Antibody variants against a bacterial CoA-binding domain-containing protein

The target was a bacterial CoA-binding domain-containing protein, or possibly one domain of it. Its site combined helices with neighbouring loops, and the binder was an antibody Fv.

Target sequence: MTSKKLIEEFLSEKNIAVVGVSGNRKKFGYVIYKELKSKGYNVYPVNPNATNVDGEKCYPSLLALSGKVETAILVITPFAAREVVKDAYIAGIKKIWMQQGSESEEAISYCKEVGIDVIHNECVLMFAEPAAFFHRAHRWVWGVVGKLPQ

Starting Fv: VH: EVQLVQSGAEVKKPGESLKISCKGSGYSSTSFWIGWVRQMPGKGLEWMGDILFNVSDTTYSEKFKVQVTISADKSISTAYLQWSSLKASDTAMYYCARDELPSPGGGWFIMIYWGQGTLVTVSS VL: DIVMTQTPLSLSVTPGQPASISCRSSQSLLDDDGDNELHWYLQKPGQSPQLLIYKAKNRYSGVPDRFSGSGSGTDFTLKISRVEAEDVGVYYCSQNIQDPETFGQGTKVEIK

Modelled complex:
């Protein structure tokens, strides 16, 4: 179902939206948000019922992220996924990871129809490698703080 | 197979410090909450707090917030419960517990795997 | 804090007969997804607690089908259709819908 190449391409993107992030720390969407941030991703939390998460801006929908991200992780009900994938298409999202429990056959079919690559039946936290991503993030940080051009 | 192995029983005096451990095995560095539960002799279960293991994000029951510290060492897959100054009223069995991945709670963490317990006895 | 009240606190049952344990919460345990965040544990003598039922009605893996859970909102029931010797212990309901997580007082089940 899901190729190793597609998973690697998804996780190579620095900017990731996570749909279904709540301020409730016991929700899995919050856990994914925190873990990906700790691994150096620039994570955009999305929840129509929240304005911030841990003091950072939370976005009401993927439509508010047009031009900022090309990948999204869905941590929502299968019913909600049907509508969210439509917003993803409009917002220019190219790849979607439907976290285990978020899968909707209708949403998957829509993604295939409009050309959005879909990963499903997998847990994103099982694949996000801190060492490889850390190496890329570390090099980027050195460039930003002026270490290299000094 | 997922296992949580706790440090052995402790006999302490009031005012002493103590750090007990909960070491996980049978799973790798996957993200999970580890919770701590107290059971006083002959009494029921009390949730003390928990920690999101990989980022050391802790939450405490208000009852225990100033009495204990919950921490983790990711390098050895171990969570800790720590007192700076024990009281006789801290005499109890202490359990650690965690959820599994994927969580059967559908995005709510549930205490599924439990350690064997650490008996802490504090007497003058 | 959400107060969890179990009844009865003690239950003595003839082997092979049914048993029923009630759990009432001081606030609704129904979450925004329509699930009840109510869980049942058994603590056998000398052992750690073990999960029996999660989200009010779902048997955890390996739990015999003589155990069933029901209820919604504030009123929940654990039933054992035919009590066996291995079912002896203290049963707890718990909620994790809000902090602090809380447990009922426990129901001690023993064989007559």
């Amino acid at each position: 179902m899901t190729s190793k190449k597609l998973i690697e391409e998804f996780l190579s993107e620095k900017n990731i939206a996570v749909v279904g992030v709540s301020g409730n720390r016991k929700k899995f969407g919050y856990v994914i948000y925190k873990e990906l941030k700790s691994k150096g991703y620039n994570v955009y939390p999305v929840n129509p019922n929240a304005t911030n998460v841990d003091g950072e801006k939370c976005y009401p929908s993927l439509l508010a992220l047009s031009g900022k991200v090309e990948t999204a992780i869905l941590v929502i009900t299968p019913f909600a996924a049907r509508e969210v994938v439509k917003d993803a298409y409009i917002a220019g999202i190219k790849k979607i990871w439907m976290q285990q429990g978020s899968e909707s056959e209708e949403a998957i079919s829509y993604c295939k129809e409009v050309g959005i690559d879909v990963i499903h039946n997998e847990c994103v936290l099982m694949f996000a490698e801190p060492a490889a991503f850390f190496h890329r993030a570390h090099r980027w940080v050195w460039g930003v703080v002026g270490k290299l051009p000094q | 197979e997922v296992q949580l192995v706790q440090s052995g029983a402790e006999v302490k005096k009031p005012g002493e410090s103590l750090k007990i451990s909960c070491k996980g095995s049978g799973y790798s560095s996957t993200s999970f909450w580890i919770g701590w539960v107290r059971q006083m002799p002959g009494k029921g279960l009390e949730w003390m707090g928990d920690i999101l293991f990989n980022v050391s994000d802790t939450t405490y029951s208000e009852k225990f917030k100033v009495q204990v510290t919950i921490s983790a060492d990711k390098s050895i897959s171990t969570a800790y419960l720590q007192w700076s100054s024990l009281k006789a009223s801290d005499t109890a069995m202490y359990y650690c517990a965690r959820d599994e991945l994927p969580s059967p709670g559908g995005g709510w963490f549930i205490m599924i795997y439990w350690g064997q317990g650490t008996l802490v006895t504090v007497s003058s | 804090d959400i107060v969890m009240t179990q009844t009865p606190l003690s239950l003595s049952v003839t082997p092979g007969q049914p048993a029923s344990i009630s759990c009432r919460s001081s606030q609704s345990l129904l979450d925004d997804d329509g699930d009840n965040e109510l869980h049942w544990y058994l603590q056998k003598p000398g052992q750690s607690p073990q999960l029996l039922i999660y989200k009010a009605k779902n048997r955890y893996s390996g739990v015999p089908d003589r155990f069933s859970g029901s209820g919604s909102g504030t009123d929940f029931t654990l039933k054992i259709s035919r009590v066996e010797a291995e079912d002896v212990g203290v049963y707890y309901c718990s909620q994790n819908i809000q902090d602090p997580e809380t447990f009922g007082q426990g129901t001690k089940v023993e064989i007559k």

The site included a basic loop (R25, K26, K27), helical residues F28, V31, K34, E35, S38, L125 and M126, and loops around T77 and G101. Target residues carry no prefix here, while H: and L: mark the binder's heavy and light chains, numbered sequentially rather than by an antibody scheme. All structures and outcomes were computed, not measured in a lab. Each round mutated the incumbent, the best design up to that point.

1. Following W to D at position H:33, the target was predicted to be bound far worse than by the starting design. The tryptophan had rested against R25 and hydrogen-bonded to its backbone. The variant could not be placed reliably, so a need for an aromatic ring here was only an inference. The mutation was dropped.

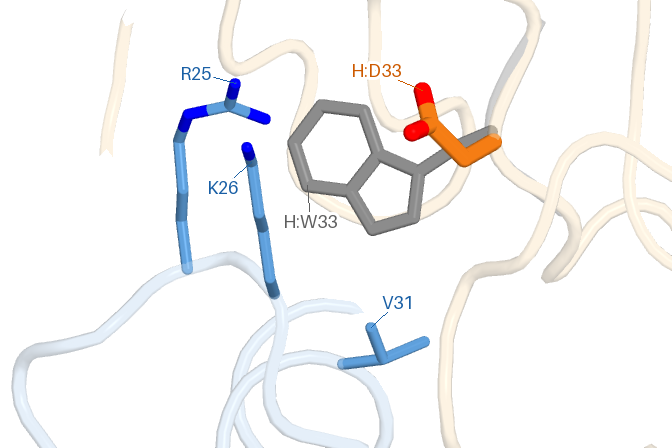
W (gray) to D (orange) at H:33, overlaid on the earlier pose, with target residues R25, K26 and V31 in blue. Each close-up shows one of several predicted models, with close polar atoms joined by dashes; some don't hold up in repeat predictions, and the text doesn't count them.

2. With S to Y at position H:31, recognition was expected to continue about unaltered. The serine had hydrogen-bonded to E35, whereas the tyrosine lay against F28, L125 and M126 in a shifted pose, and L:D35 and L:E37 gained salt bridges to K27. Gains and losses apparently balanced, and the incumbent stayed.

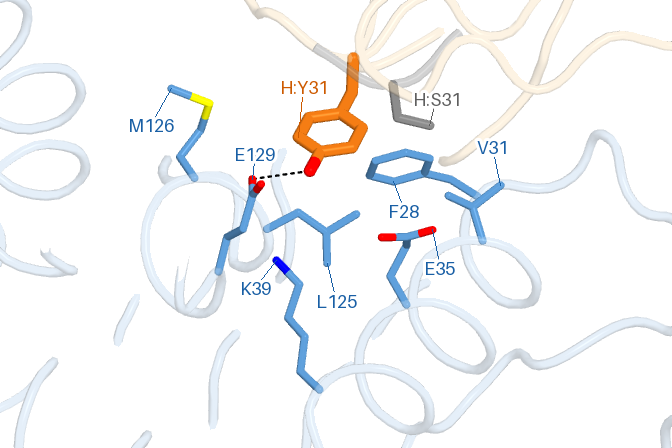
S to Y at H:31, with F28, E35, L125 and M126.

3. The variant with L to K at position H:52 was modelled to bind less strongly than the incumbent. Leucine's contact with V31 gave way to a salt bridge with E35. The pose moved, separating H:T59 from its hydrogen bond to R25 and L:D99 from its bridge to K26. The new charge pairs, including light-chain bridges to K27, seemingly did not compensate, and leucine remained.

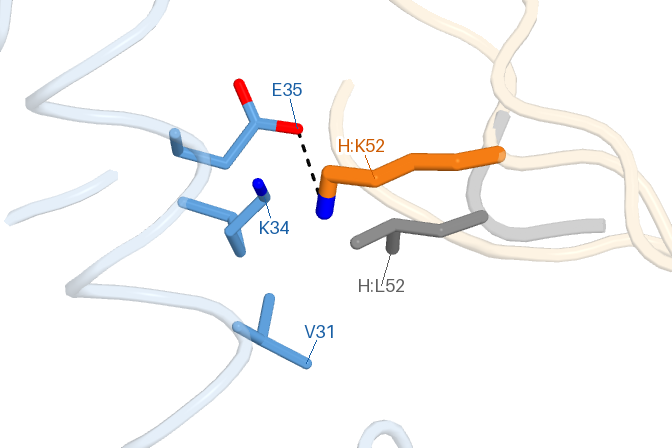
L to K at H:52, with V31, K34 and E35.

4. For D to Y at position H:50, predicted binding was far lower. The aspartate had formed a salt bridge with R25, and the variant had no dependable pose. A bulky neutral ring probably suited this basic loop poorly, and the aspartate was retained.

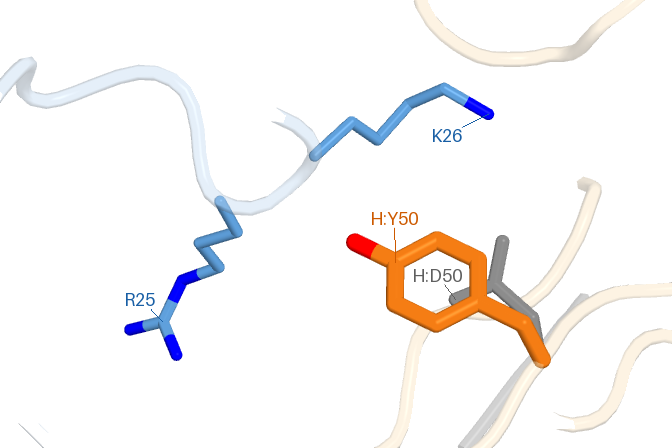
D to Y at H:50, with R25 and K26.

5. Following E to Y at position L:101, the target was predicted to be bound about as well as before. Tyrosine still touched K26 but could not form glutamate's salt bridge, and the shifted pose also lost the bridge from L:D99 to K26. The charge at L:101 therefore looked dispensable, though the incumbent was unchanged.

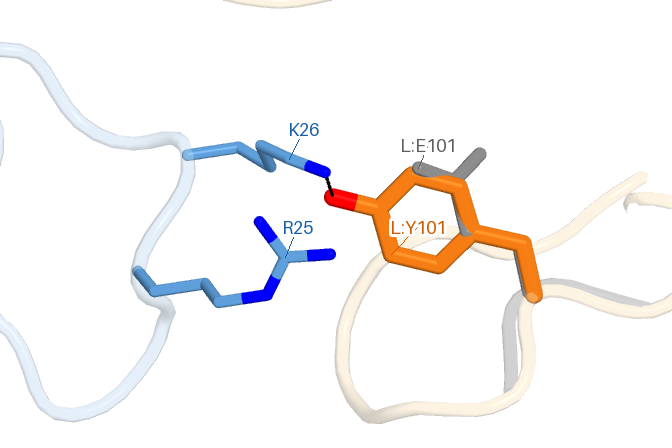
E to Y at L:101, with R25 and K26, the old binder overlaid on the new pose.

6. With L to V at position H:52 and D to Y at position L:99, recognition was expected to deteriorate sharply. The leucine had contacted V31 and the aspartate had paired with K26. No reliable pose emerged, and the loss could not be assigned to either mutation. Neither was kept.

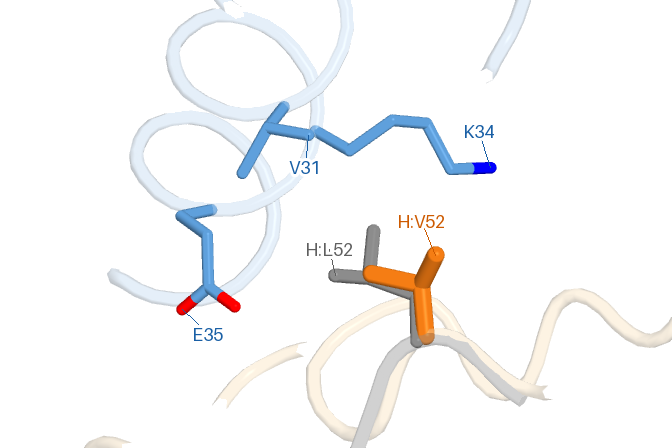
L to V at H:52, overlaid on the earlier pose, with V31, K34 and E35.

7. The variant with W to Q at position H:108 was modelled to bind more strongly and became the incumbent. Tryptophan had lain across N24, K26 and K27. Glutamine stayed against both lysines and hydrogen-bonded to K27, while L:E37 gained a salt bridge to K27 and L:D99 lost its bridge to K26. A smaller polar side chain appeared to suit this charged loop.

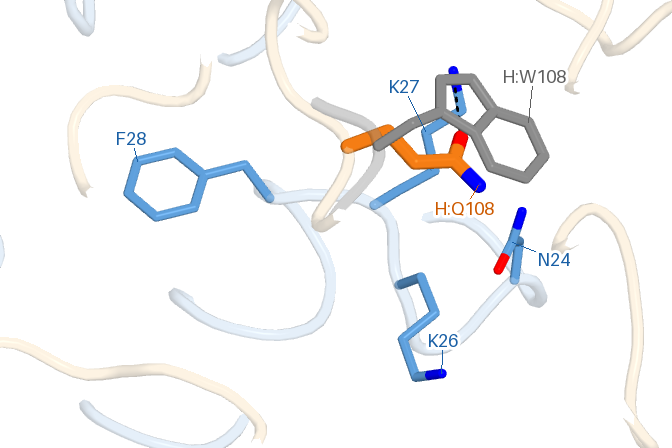
W to Q at H:108, with N24, K26, K27 and F28.

8. For L to H at position H:52, computed binding was lower. In this incumbent the leucine touched V31 and K34, but histidine reached only V31. Despite new hydrogen bonds elsewhere, the salt bridge from H:D57 to K34 disappeared, as did the contact of H:V55 with S38. As in round 3, nonpolar leucine seemed the better fit for the helix, and it stayed.

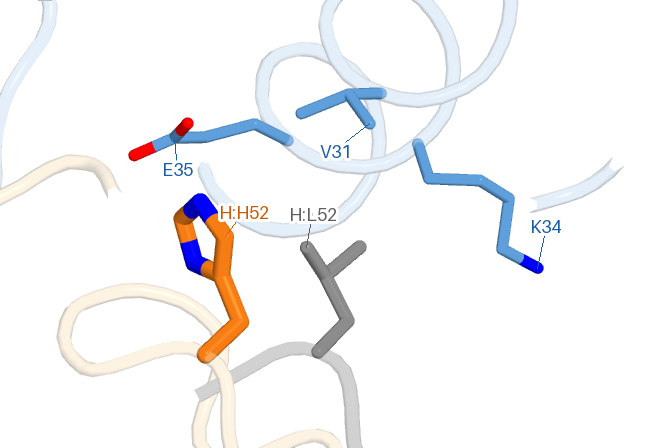
L to H at H:52, with V31, K34 and E35.

9. Following G to R at position H:107, the target was predicted to be bound better. The main-chain hydrogen bond with F28 persisted, and the new side chain extended along V75, I76 and T77, hydrogen-bonding to the backbones of I76 and G101. Arginine's length and hydrogen-bond donors probably engaged loops that glycine could not reach. The mutation was carried forward.

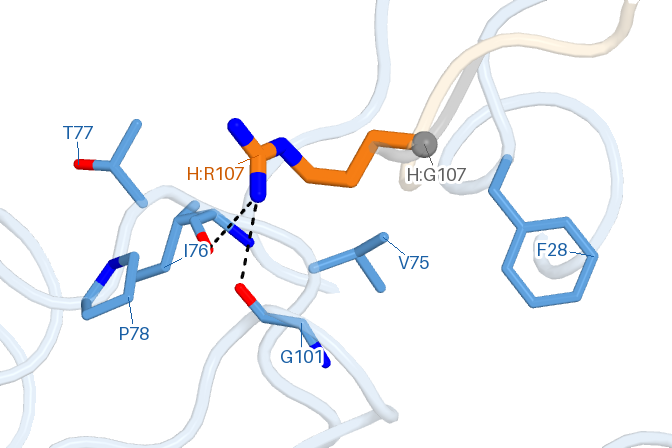
G to R at H:107, with F28, V75, I76, T77 and G101.

10. With Q to T at position H:108, recognition was expected to stay much the same. Threonine reproduced glutamine's contacts with K26 and K27, including the hydrogen bond, suggesting that either polar residue could serve. A pose shift added contacts with L125 and N24 but cost H:R107 its hydrogen bond to I76. Glutamine was retained.

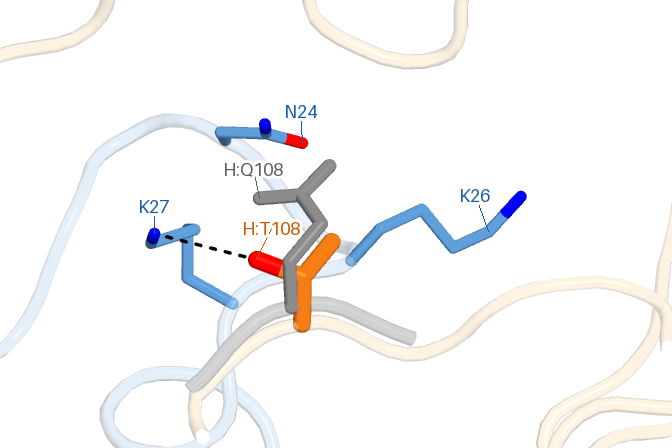
Q to T at H:108, with N24, K26 and K27.

11. The variant with V to N at position H:55 and E to Y at position L:37 was modelled to bind far less strongly. H:55 exchanged packing against E35 and S38 for a hydrogen bond to E35, and L:37 exchanged its K27 salt bridge for a hydrogen bond and packing. The pose shifted, and H:W33 lost contact with V31. Either mutation could have been responsible, and both were dropped.

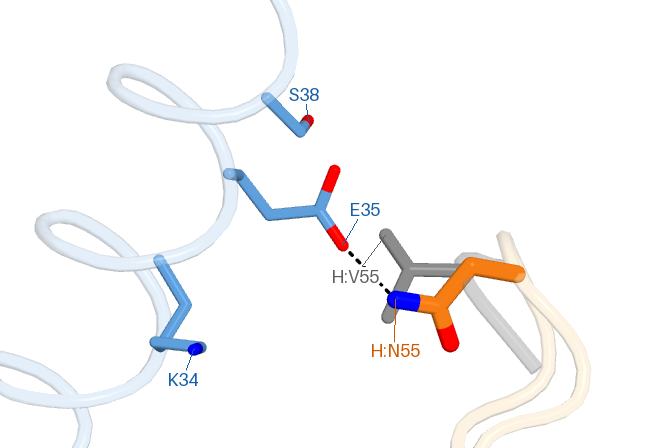
V to N at H:55, with K34, E35 and S38.

12. For R to S at position H:107, predicted binding was lower. Serine preserved the main-chain bond with F28 but lost the contacts with V75, I76, T77 and G101. This supported the side chain's reach as the source of the gain in round 9, and arginine remained.

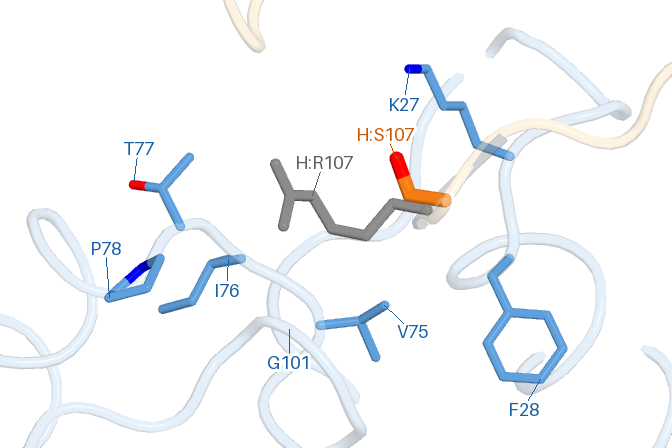
R to S at H:107, with F28, V75, I76, T77 and G101.

13. Following N to H at position H:54, the target was predicted to be bound about equally well. Both residues only grazed E35, which suggested a peripheral position. L:N96 gained a backbone hydrogen bond to N24 without evident benefit, and the incumbent stood.

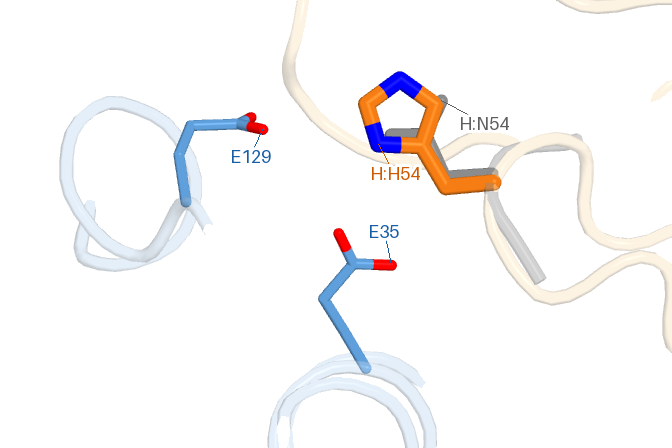
N to H at H:54, with E35 and E129.

14. With W to F at position H:33 and V to I at position H:55, recognition was expected to improve greatly. Phenylalanine kept tryptophan's contacts with K26 and V31 but gave up R25 and Y30, while isoleucine added K34 to valine's E35 and S38. In the shifted pose, H:D99 formed a salt bridge with K26, L:D31 met K27, and L:D32 hydrogen-bonded to N49. The smaller ring and longer aliphatic chain may have seated the Fv better, although neither was tested alone. Both entered the incumbent.

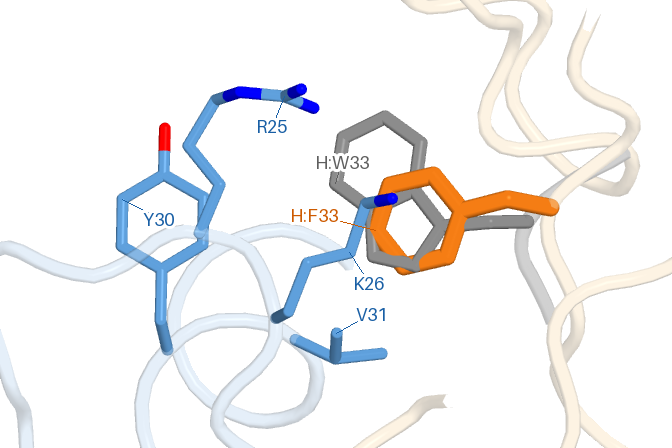
W to F at H:33, with R25, K26, Y30 and V31.

15. The variant with D to W at position H:57 was modelled to bind far less strongly. Tryptophan leaned on V31 and K34 in place of aspartate's salt bridge to K34. The pose moved, drawing H:I55 off K34 and S38 and breaking the hydrogen bond from H:S31 to E35. Lost charge and added bulk were both plausible causes, and aspartate stayed.

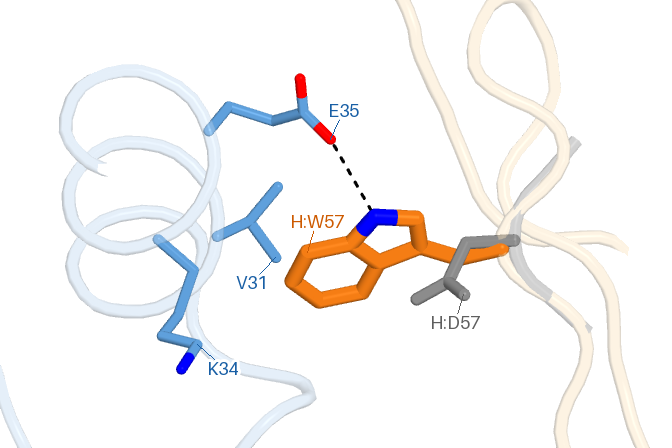
D to W at H:57, with V31, K34 and E35, the old binder overlaid on the new pose.

16. For G to S at position H:105, computed binding was lower. Glycine had only brushed Q100 and G101, and serine made no lasting target contact, so direct contacts explained little. Elsewhere, H:D99 lost its bridge to K26 and H:R107 its hydrogen bond to I76, perhaps because the loop's shape depended on glycine's flexibility. Glycine was kept.

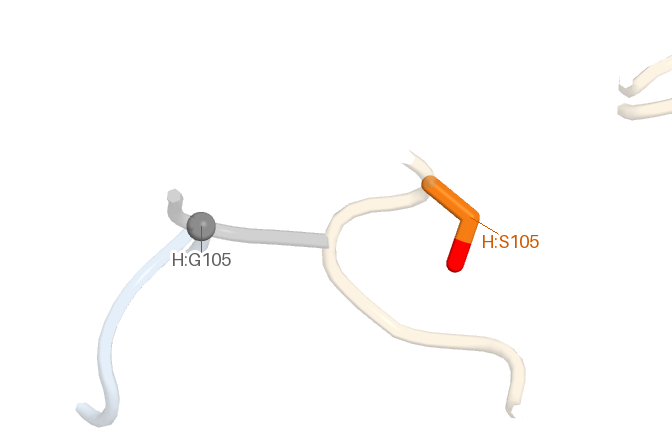
G to S at H:105, the old binder overlaid on the new pose.

The best design overall came from round 14 and was predicted to bind far better than the start. It carried W to F at H:33, V to I at H:55, G to R at H:107 and W to Q at H:108.

Final Fv: VH: EVQLVQSGAEVKKPGESLKISCKGSGYSSTSFFIGWVRQMPGKGLEWMGDILFNISDTTYSEKFKVQVTISADKSISTAYLQWSSLKASDTAMYYCARDELPSPGGRQFIMIYWGQGTLVTVSS VL: DIVMTQTPLSLSVTPGQPASISCRSSQSLLDDDGDNELHWYLQKPGQSPQLLIYKAKNRYSGVPDRFSGSGSGTDFTLKISRVEAEDVGVYYCSQNIQDPETFGQGTKVEIK

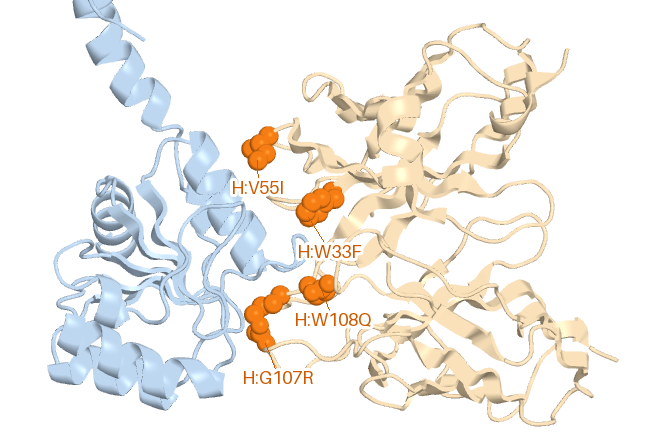
The final complex, with the target pale blue, the binder pale orange and the side chains that differ from the start as orange spheres.

The predictions favored acidic residues around the basic loop: H:D50 at R25 and K26, H:D99 at K26, and L:D31, L:D33 and L:E37 at K27. Beside them they favored an aromatic ring at H:33 and a modest polar side chain at H:108. H:F109 and H:L101, never varied, covered F28. Along the helix from V31 to S38, the preference was for aliphatic residues, leucine at H:52 and isoleucine at H:55 (tested only with H:F33), plus an aspartate at H:57 facing K34. Arginine was favored at H:107 for its apparent reach to I76 and G101, as was glycine at H:105.

H:31, H:54 and L:101 tolerated the substitutions tried. The predictions disfavored bulky aromatics in place of the acids at H:50 and H:57, aspartate at H:33, lysine or histidine at H:52, and a short side chain at H:107.